# Shaping a nanobody against TolA

The target is the cell envelope integrity inner membrane protein TolA.

Target sequence: MNRKVYLLAATLLIGCQGNDQQSQKQKQEFRVVNSWANDFINAVMGDFSDINEYAGRSCTIRVHQPKGSHKITGMRVVEGDTRLCIAATKAIQAASDKGVLPLTPGPVGEEFPLDINP

Starting nanobody: QVQLQESGGGLVQAGGSLRLSCAASGRTLFLNSIAWFRQTPGKEREFVAAIRLIDDDTLYADSVKGRLTISRGNAKNTVSLQMNVLKPDDTAVYYCAARPFLFSRRYRYWGQGTQVTVSS

Predicted structure:
């Protein structure tokens, strides 16, 4: 009984070692994107205080923001609730007009999706 | 957009084990977490486990703690659910789901599901 448990735990540790190297690289990329995403949210929330009124609705917007720019050059609603998407587009555009959007890091690129699911 | 595909389901006797896998493709760097849910006919979908992608922090439903383990898979953009000491009550369709970062409070992307059947 106990030896079978130890063997299973050892097998899991070996798999975790292989996954740890790949996982650490992926976690680094996710950390870069997560830090950027938090800054992006903070910049947009200044003009999106009513987002919670759209709870349960969704909107997907594709944004184009050139490297080195605090402003977007394009937005396209891909799908979602019409009223939420209008409100989100206005908030993102306002943040862009103010020049408060963060610069995009390398992993994000110049075109990225925004999934809005309050 | 993200696509999710489950694999590894099947028939197993009580006390046995299965390992489910979820492969994510598309814009996966924009995901916050990946989770497993399960559903039996006539019941609501039940949360099983989740893993947060920036640091591998995990969360489990009380009903599965100690028997099921969520982890990163060996392949890029995969997540696994190791299922041990399986019981007939674990019989369900298991779904992989993903929650994006920006302005998202819900799991938005869902796989098609994989059937797990535990016989007595």
């Amino acid at each position: 009984m106990n030896r079978k448990v130890y063997l299973l735990a050892a097998t899991l540790l070996i798999g975790c070692q292989g996954n740890d190297q790949q996982s650490q690289k992926q976690k680094q990329e996710f950390r870069v994107v997560n830090s950027w995403a938090n800054d992006f949210i903070n910049a947009v929330m200044g003009d999106f205080s009513d987002i919670n009124e759209y709870a349960g609705r969704s909107c997907t917007i594709r944004v184009h923001q050139p490297k080195g720019s605090h402003k977007i050059t394009g937005m396209r609603v891909v799908e979602g609730d019409t009223r939420l998407c209008i409100a989100a587009t206005k908030a993102i555009q306002a943040a862009s007009d103010k020049g408060v959007l963060p610069l995009t890091p390398g992993p994000v690129g110049e075109e990225f999706p925004l999934d809005i699911n309050p | 957009q993200v696509q999710l595909q489950e694999s590894g389901g099947g028939l197993v006797q009580a006390g046995g084990s299965l390992r489910l896998s979820c492969a994510a493709s598309g814009r996966t760097l924009f995901l916050n977490s990946i989770a497993w849910f399960r559903q039996t006919p006539g019941k609501e979908r039940e949360f099983v486990a989740a893993i947060r992608l920036i640091d591998d922090d995990t969360l489990y439903a009380d009903s599965v703690k100690g028997r099921l383990t969520i982890s990163r898979g060996n392949a890029k953009n995969t997540v696994s659910l190791q299922m041990n000491v399986l019981k007939p009550d674990d019989t369900a369709v298991y779904y992989c789901a993903a929650r994006p970062f920006l302005f998202s409070r819900r799991y938005r992307y869902w796989g098609q599901g994989t059937q797990v059947t535990v016989s007595s």

All structures and binding effects here are computed predictions that only experiments could confirm.

## Where CDR3 meets target N117

Trial 1 changes S to P at position 104 of the binder (numbered sequentially along the chain), and predicted affinity is lower. The serine rests against target N117 and hydrogen bonds to it. Proline lacks the hydroxyl and constrains the backbone, but no reliable complex emerges to show which matters.

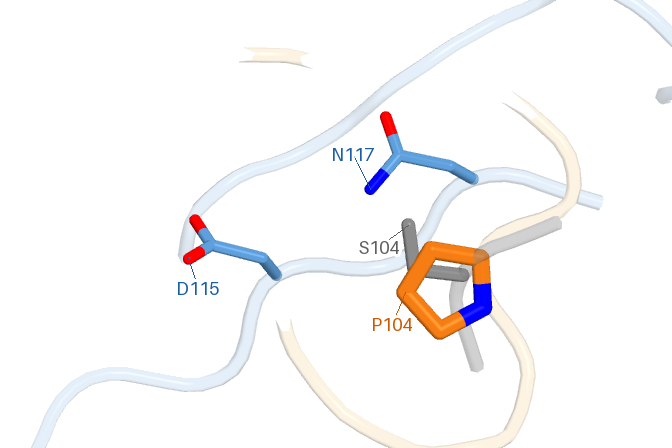
S to P at position 104 near target D115 and N117, with the old side chain gray, the new one orange and target residues blue. The close-ups each come from a single predicted structure, whose polar contacts are dashed; the text follows the consensus of the predictions, so the two can differ.

Trial 2, S to A at position 104, is also expected to hurt. The binder's placement is again uncertain, but alanine removes only the hydroxyl, suggesting that the bond to target N117 is useful. Serine stays.

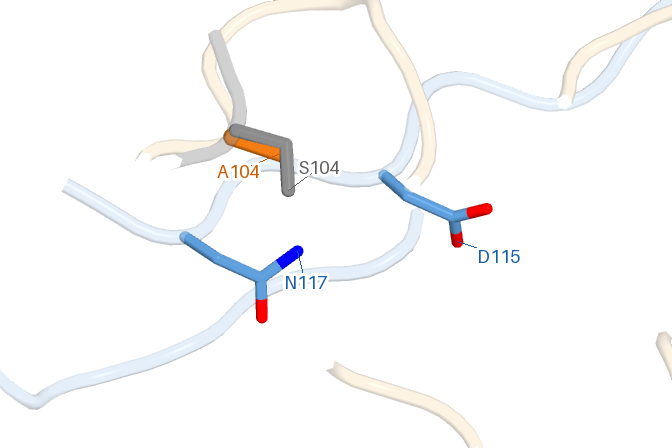
S to A at position 104, beside target D115 and N117.

## CDR2 and CDR1 around target F30

In trial 3, I to V at position 54 is expected to help greatly and gives a new running best. Both side chains touch target F30, R31 and N34, so local contacts do not explain the gain. Over in CDR3, binder L102 and F103 now reach target F40, which may reflect a snugger hydrophobic fit.

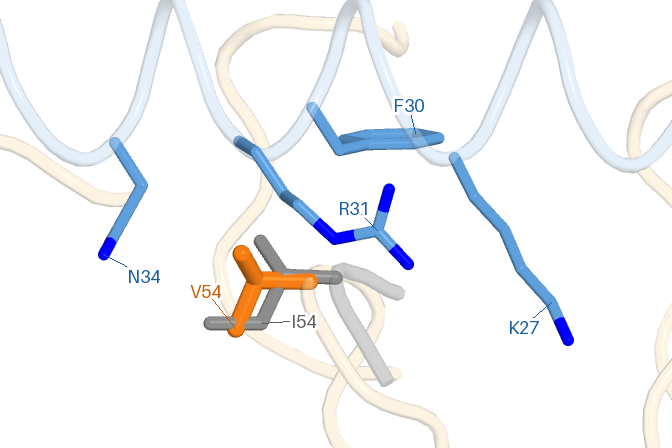
I to V at position 54, with target K27, F30, R31 and N34.

Trial 4 combines T to V at position 28, F to L at position 30 and R to K at position 99. Predicted affinity is much higher, and all three carry forward. The binder's new leucine keeps target P113 but gives up W36, V108 and F112. Position 28 still only grazes target F30, and position 99 makes no lasting contact either way. Binder R27 regains a hydrogen bond to the backbone of target V108, but no single substitution can take the credit.

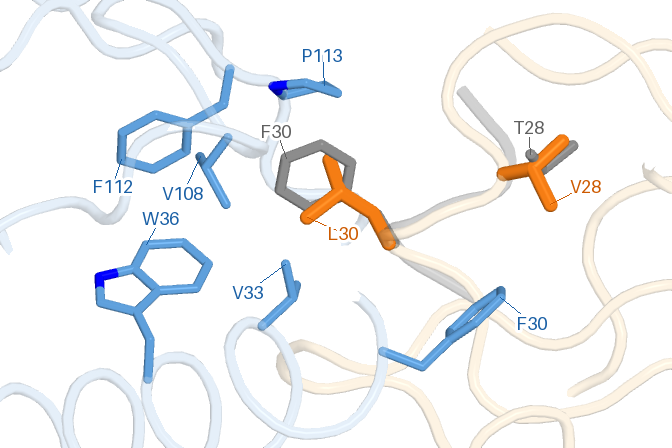
F to L at position 30 and T to V at position 28, with target F30, W36, V108, F112 and P113.

## CDR1 and CDR3 along the target's C-terminal stretch

Trial 5, R to L at position 27, is predicted to be harmless but no improvement, so arginine stays. Leucine keeps target P113 while losing F112 and the hydrogen bonds to the V108 and E111 backbones. It also removes a positive charge near target R62, and that relief may offset the losses.

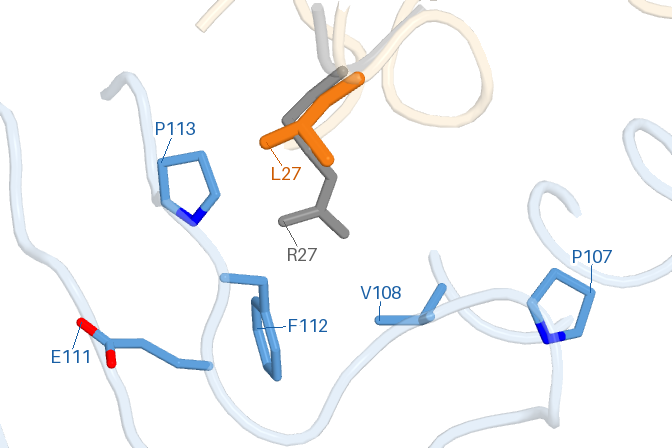
R to L at position 27, with target V108, E111, F112 and P113.

With F to V at position 103 in trial 6, predicted affinity is much lower. The ring lies against a hydrophobic patch of target F40, I41, V44, M45 and I116. Valine preserves the backbone hydrogen bond to target N117 but reaches only I41 and I116 in the patch, so it is probably too small.

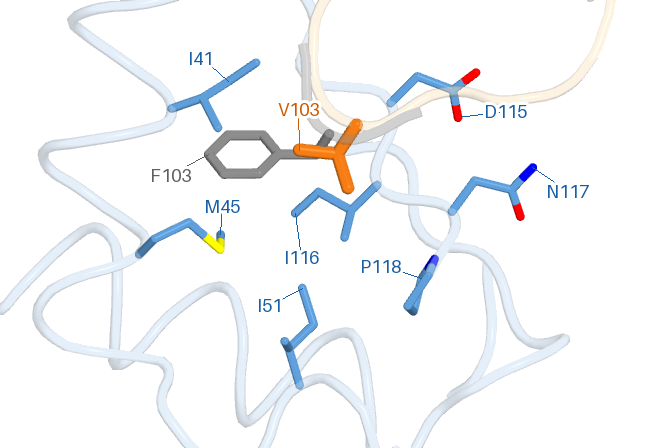
F to V at position 103, with target I41, M45, I116 and N117.

Trial 7 makes R to M at position 27 and leaves predicted affinity about the same. Like leucine, methionine touches only target P113, shedding both the hydrogen bonds and the nearby repulsion. Binder R105 gains a hydrogen bond to target N52, but the running best is unchanged.

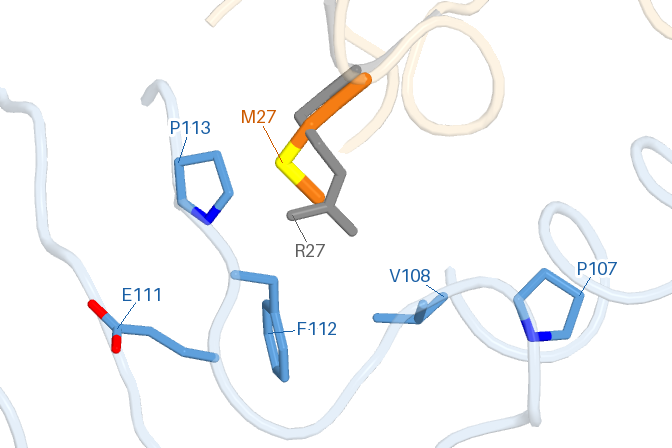
R to M at position 27, with target V108, E111, F112 and P113.

Trial 8, R to F at position 27, is predicted to be very harmful. The ring retains contact with target F112 and P113. Lost hydrogen bonds alone cannot explain the result, since leucine and methionine lose them too. Perhaps a rigid ring fits less easily than an aliphatic chain.

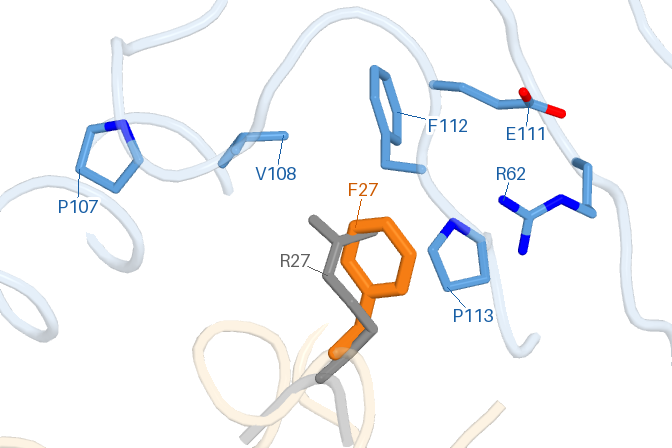
R to F at position 27, with target R62, V108, E111, F112 and P113.

R to N at position 106, in trial 9, is expected to hurt badly. Arginine lies along target G56 and N117 and hydrogen bonds to S58 and the R57 backbone. Asparagine merely brushes N117. Though polar, it seems too short to reach this target loop.

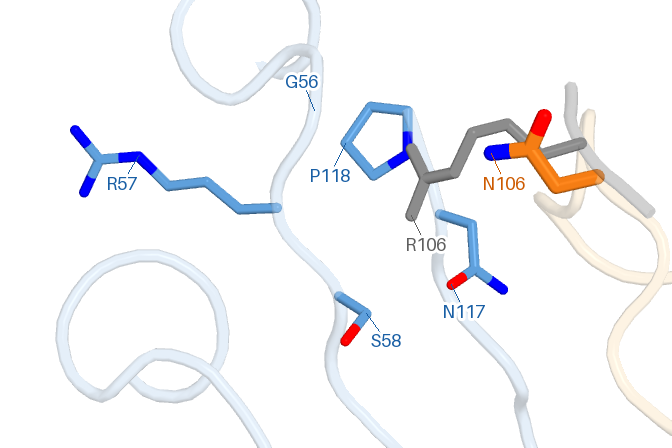
R to N at position 106, with target G56, R57, S58 and N117.

Trial 10 brings together R to K at position 27, V to W at position 28 and D to N at position 56. Predicted affinity is far lower. Neutralizing binder D56 would remove its salt bridge to target K27, and tryptophan adds bulk near target F30. Without a dependable model of the complex or separate tests, the cause stays open.

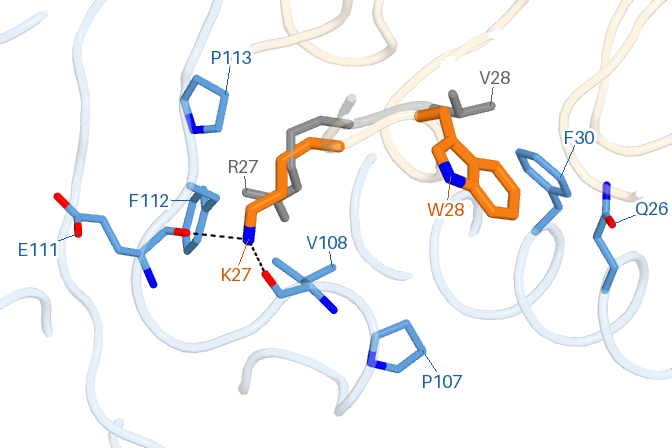
R to K at position 27 and V to W at position 28, with target Q26, F30, V108, E111 and P113.

In trial 11, S to D at position 104 is predicted to be strongly harmful. Aspartate touches and hydrogen bonds to target N117 as serine does, so that bond is not enough. The added charge may be costly to bury or may shift the binder: its R27, V54 and F101 lose contact with target P113, F30 and N38, respectively.

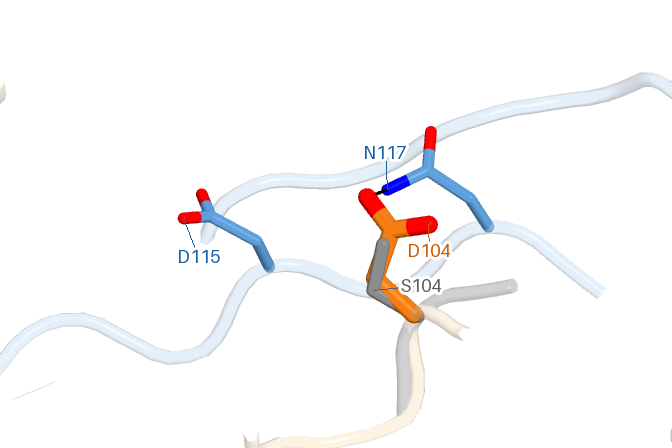
S to D at position 104, beside target D115 and N117.

## The target's helical face and its surroundings

Trial 12, F to L at position 101, is predicted to be helpful and becomes the running best. Phenylalanine touches target N34, A37, N38 and I41, whereas leucine touches V33, N34 and A37. The smaller hydrophobic side chain may suit this stretch of helix better, even though binder R27 also loses target P113 and binder L102 loses target I41.

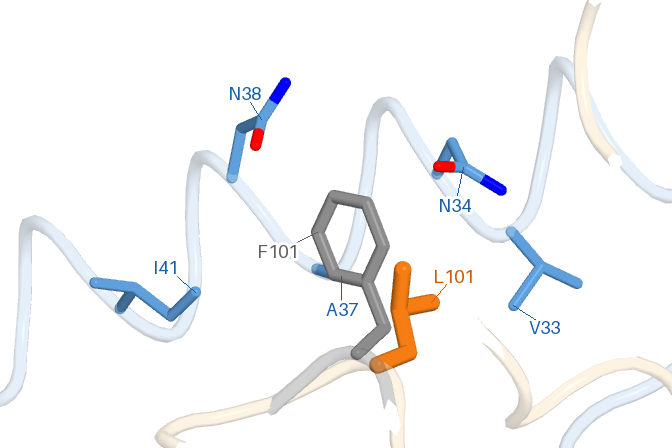
F to L at position 101, with target V33, N34, A37, N38 and I41.

Trial 13 changes L to W at position 53, and predicted affinity is lower. Either residue rests on target F30. The larger ring finds no new partner, so it probably adds bulk without improving the fit.

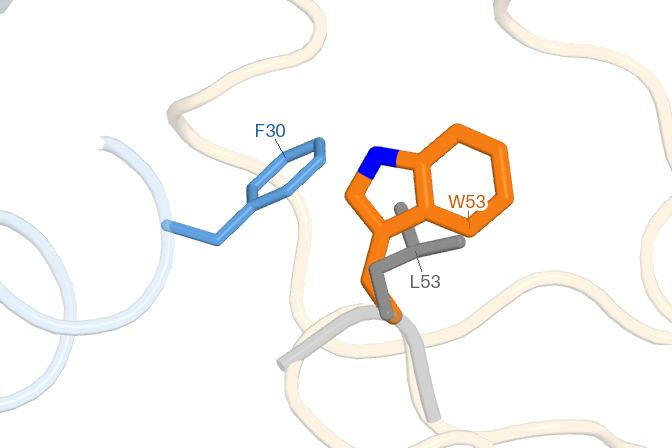
L to W at position 53, beside target F30.

N to E at position 32, in trial 14, is expected to make little difference and is not kept. Binder R27 recovers its contact with target P113, but neither residue at position 32 consistently touches the target, which may be why the charge is tolerated.

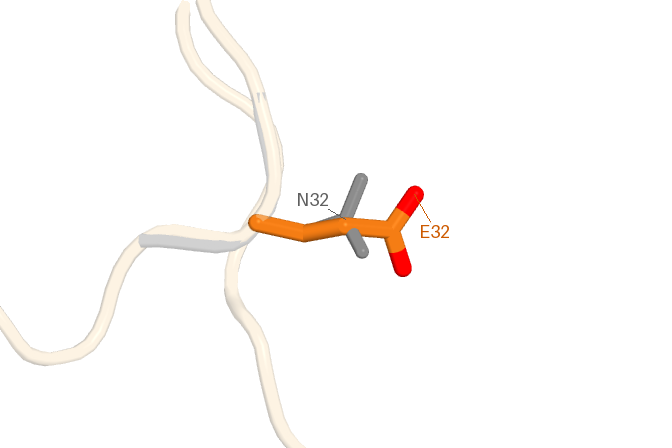
N to E at position 32, with no target residue close enough to draw.

## The hydrophobic patches and the CDR3 edge

Trial 15 combines L to D at position 30, L to I at position 53 and F to I at position 103. Together they are expected to hurt severely, and the binder cannot be placed reliably. Aspartate puts a charge where leucine met target P113, one isoleucine changes the shape facing target F30, and the other removes the ring from the patch around target I41. Any of these could contribute.

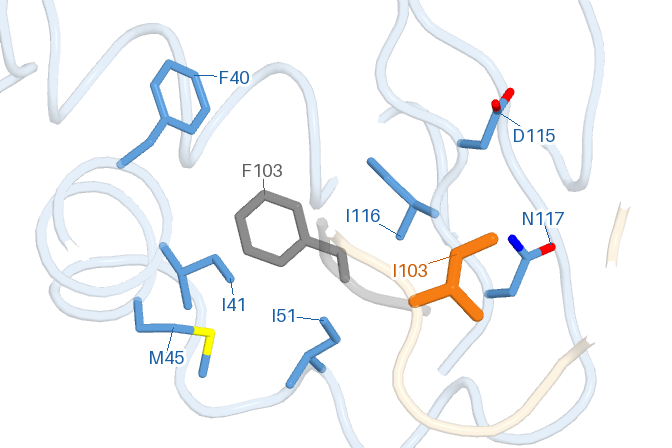
F to I at position 103, overlaid on the earlier design's pose, with target F40, I41, M45, I51 and I116.

In trial 16, S to W at position 104 sends predicted affinity much lower. Tryptophan spreads over target S58, D115, I116 and N117 but loses serine's hydrogen bond. Binder R106 also loses its bonds to target R57 and S58, suggesting that the ring crowds out a valuable neighbor.

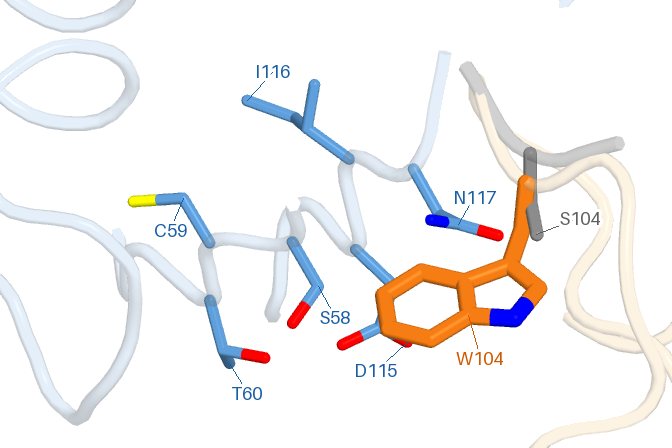
S to W at position 104, with target S58, D115, I116 and N117.

## The whole interface

The best design overall comes from trial 12, with much higher predicted affinity than the start and a confidently modelled interface. It carries V28, L30, V54, K99 and L101.

Final nanobody: QVQLQESGGGLVQAGGSLRLSCAASGRVLLLNSIAWFRQTPGKEREFVAAIRLVDDDTLYADSVKGRLTISRGNAKNTVSLQMNVLKPDDTAVYYCAAKPLLFSRRYRYWGQGTQVTVSS

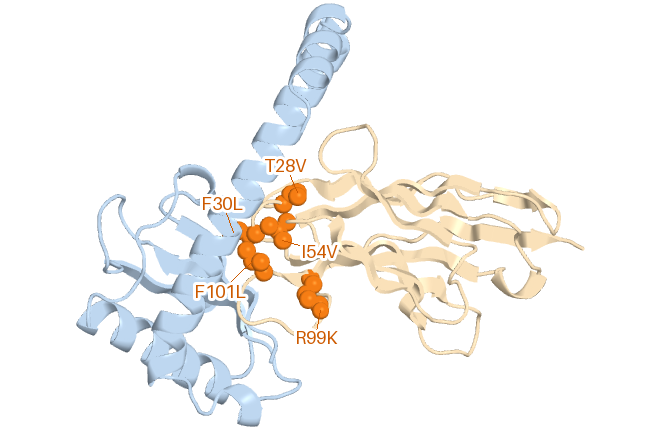
The final complex, with the target pale blue, the binder pale orange and side chains that differ from the start as orange spheres.

The predictions favor a CDR3 that pairs hydrophobic packing with well-placed hydrogen bonds. Binder position 103 does best with its large ring on the patch around target I41 and M45. Position 104 prefers small, neutral serine at target N117, and position 106 favors arginine's reach to target R57 and S58. Binder L102, R105, R108 and Y109 also make contacts, including a salt bridge from R108 to target E79, but remain untested.

Along the target helix, the predictions favor modest aliphatic side chains: valine at binder position 54 and leucine at 53 and 101. Position 27 accepts arginine, leucine or methionine. They argue against shrinking 103 or 106, replacing the serine at 104, or placing bulky rings at 27 or 53.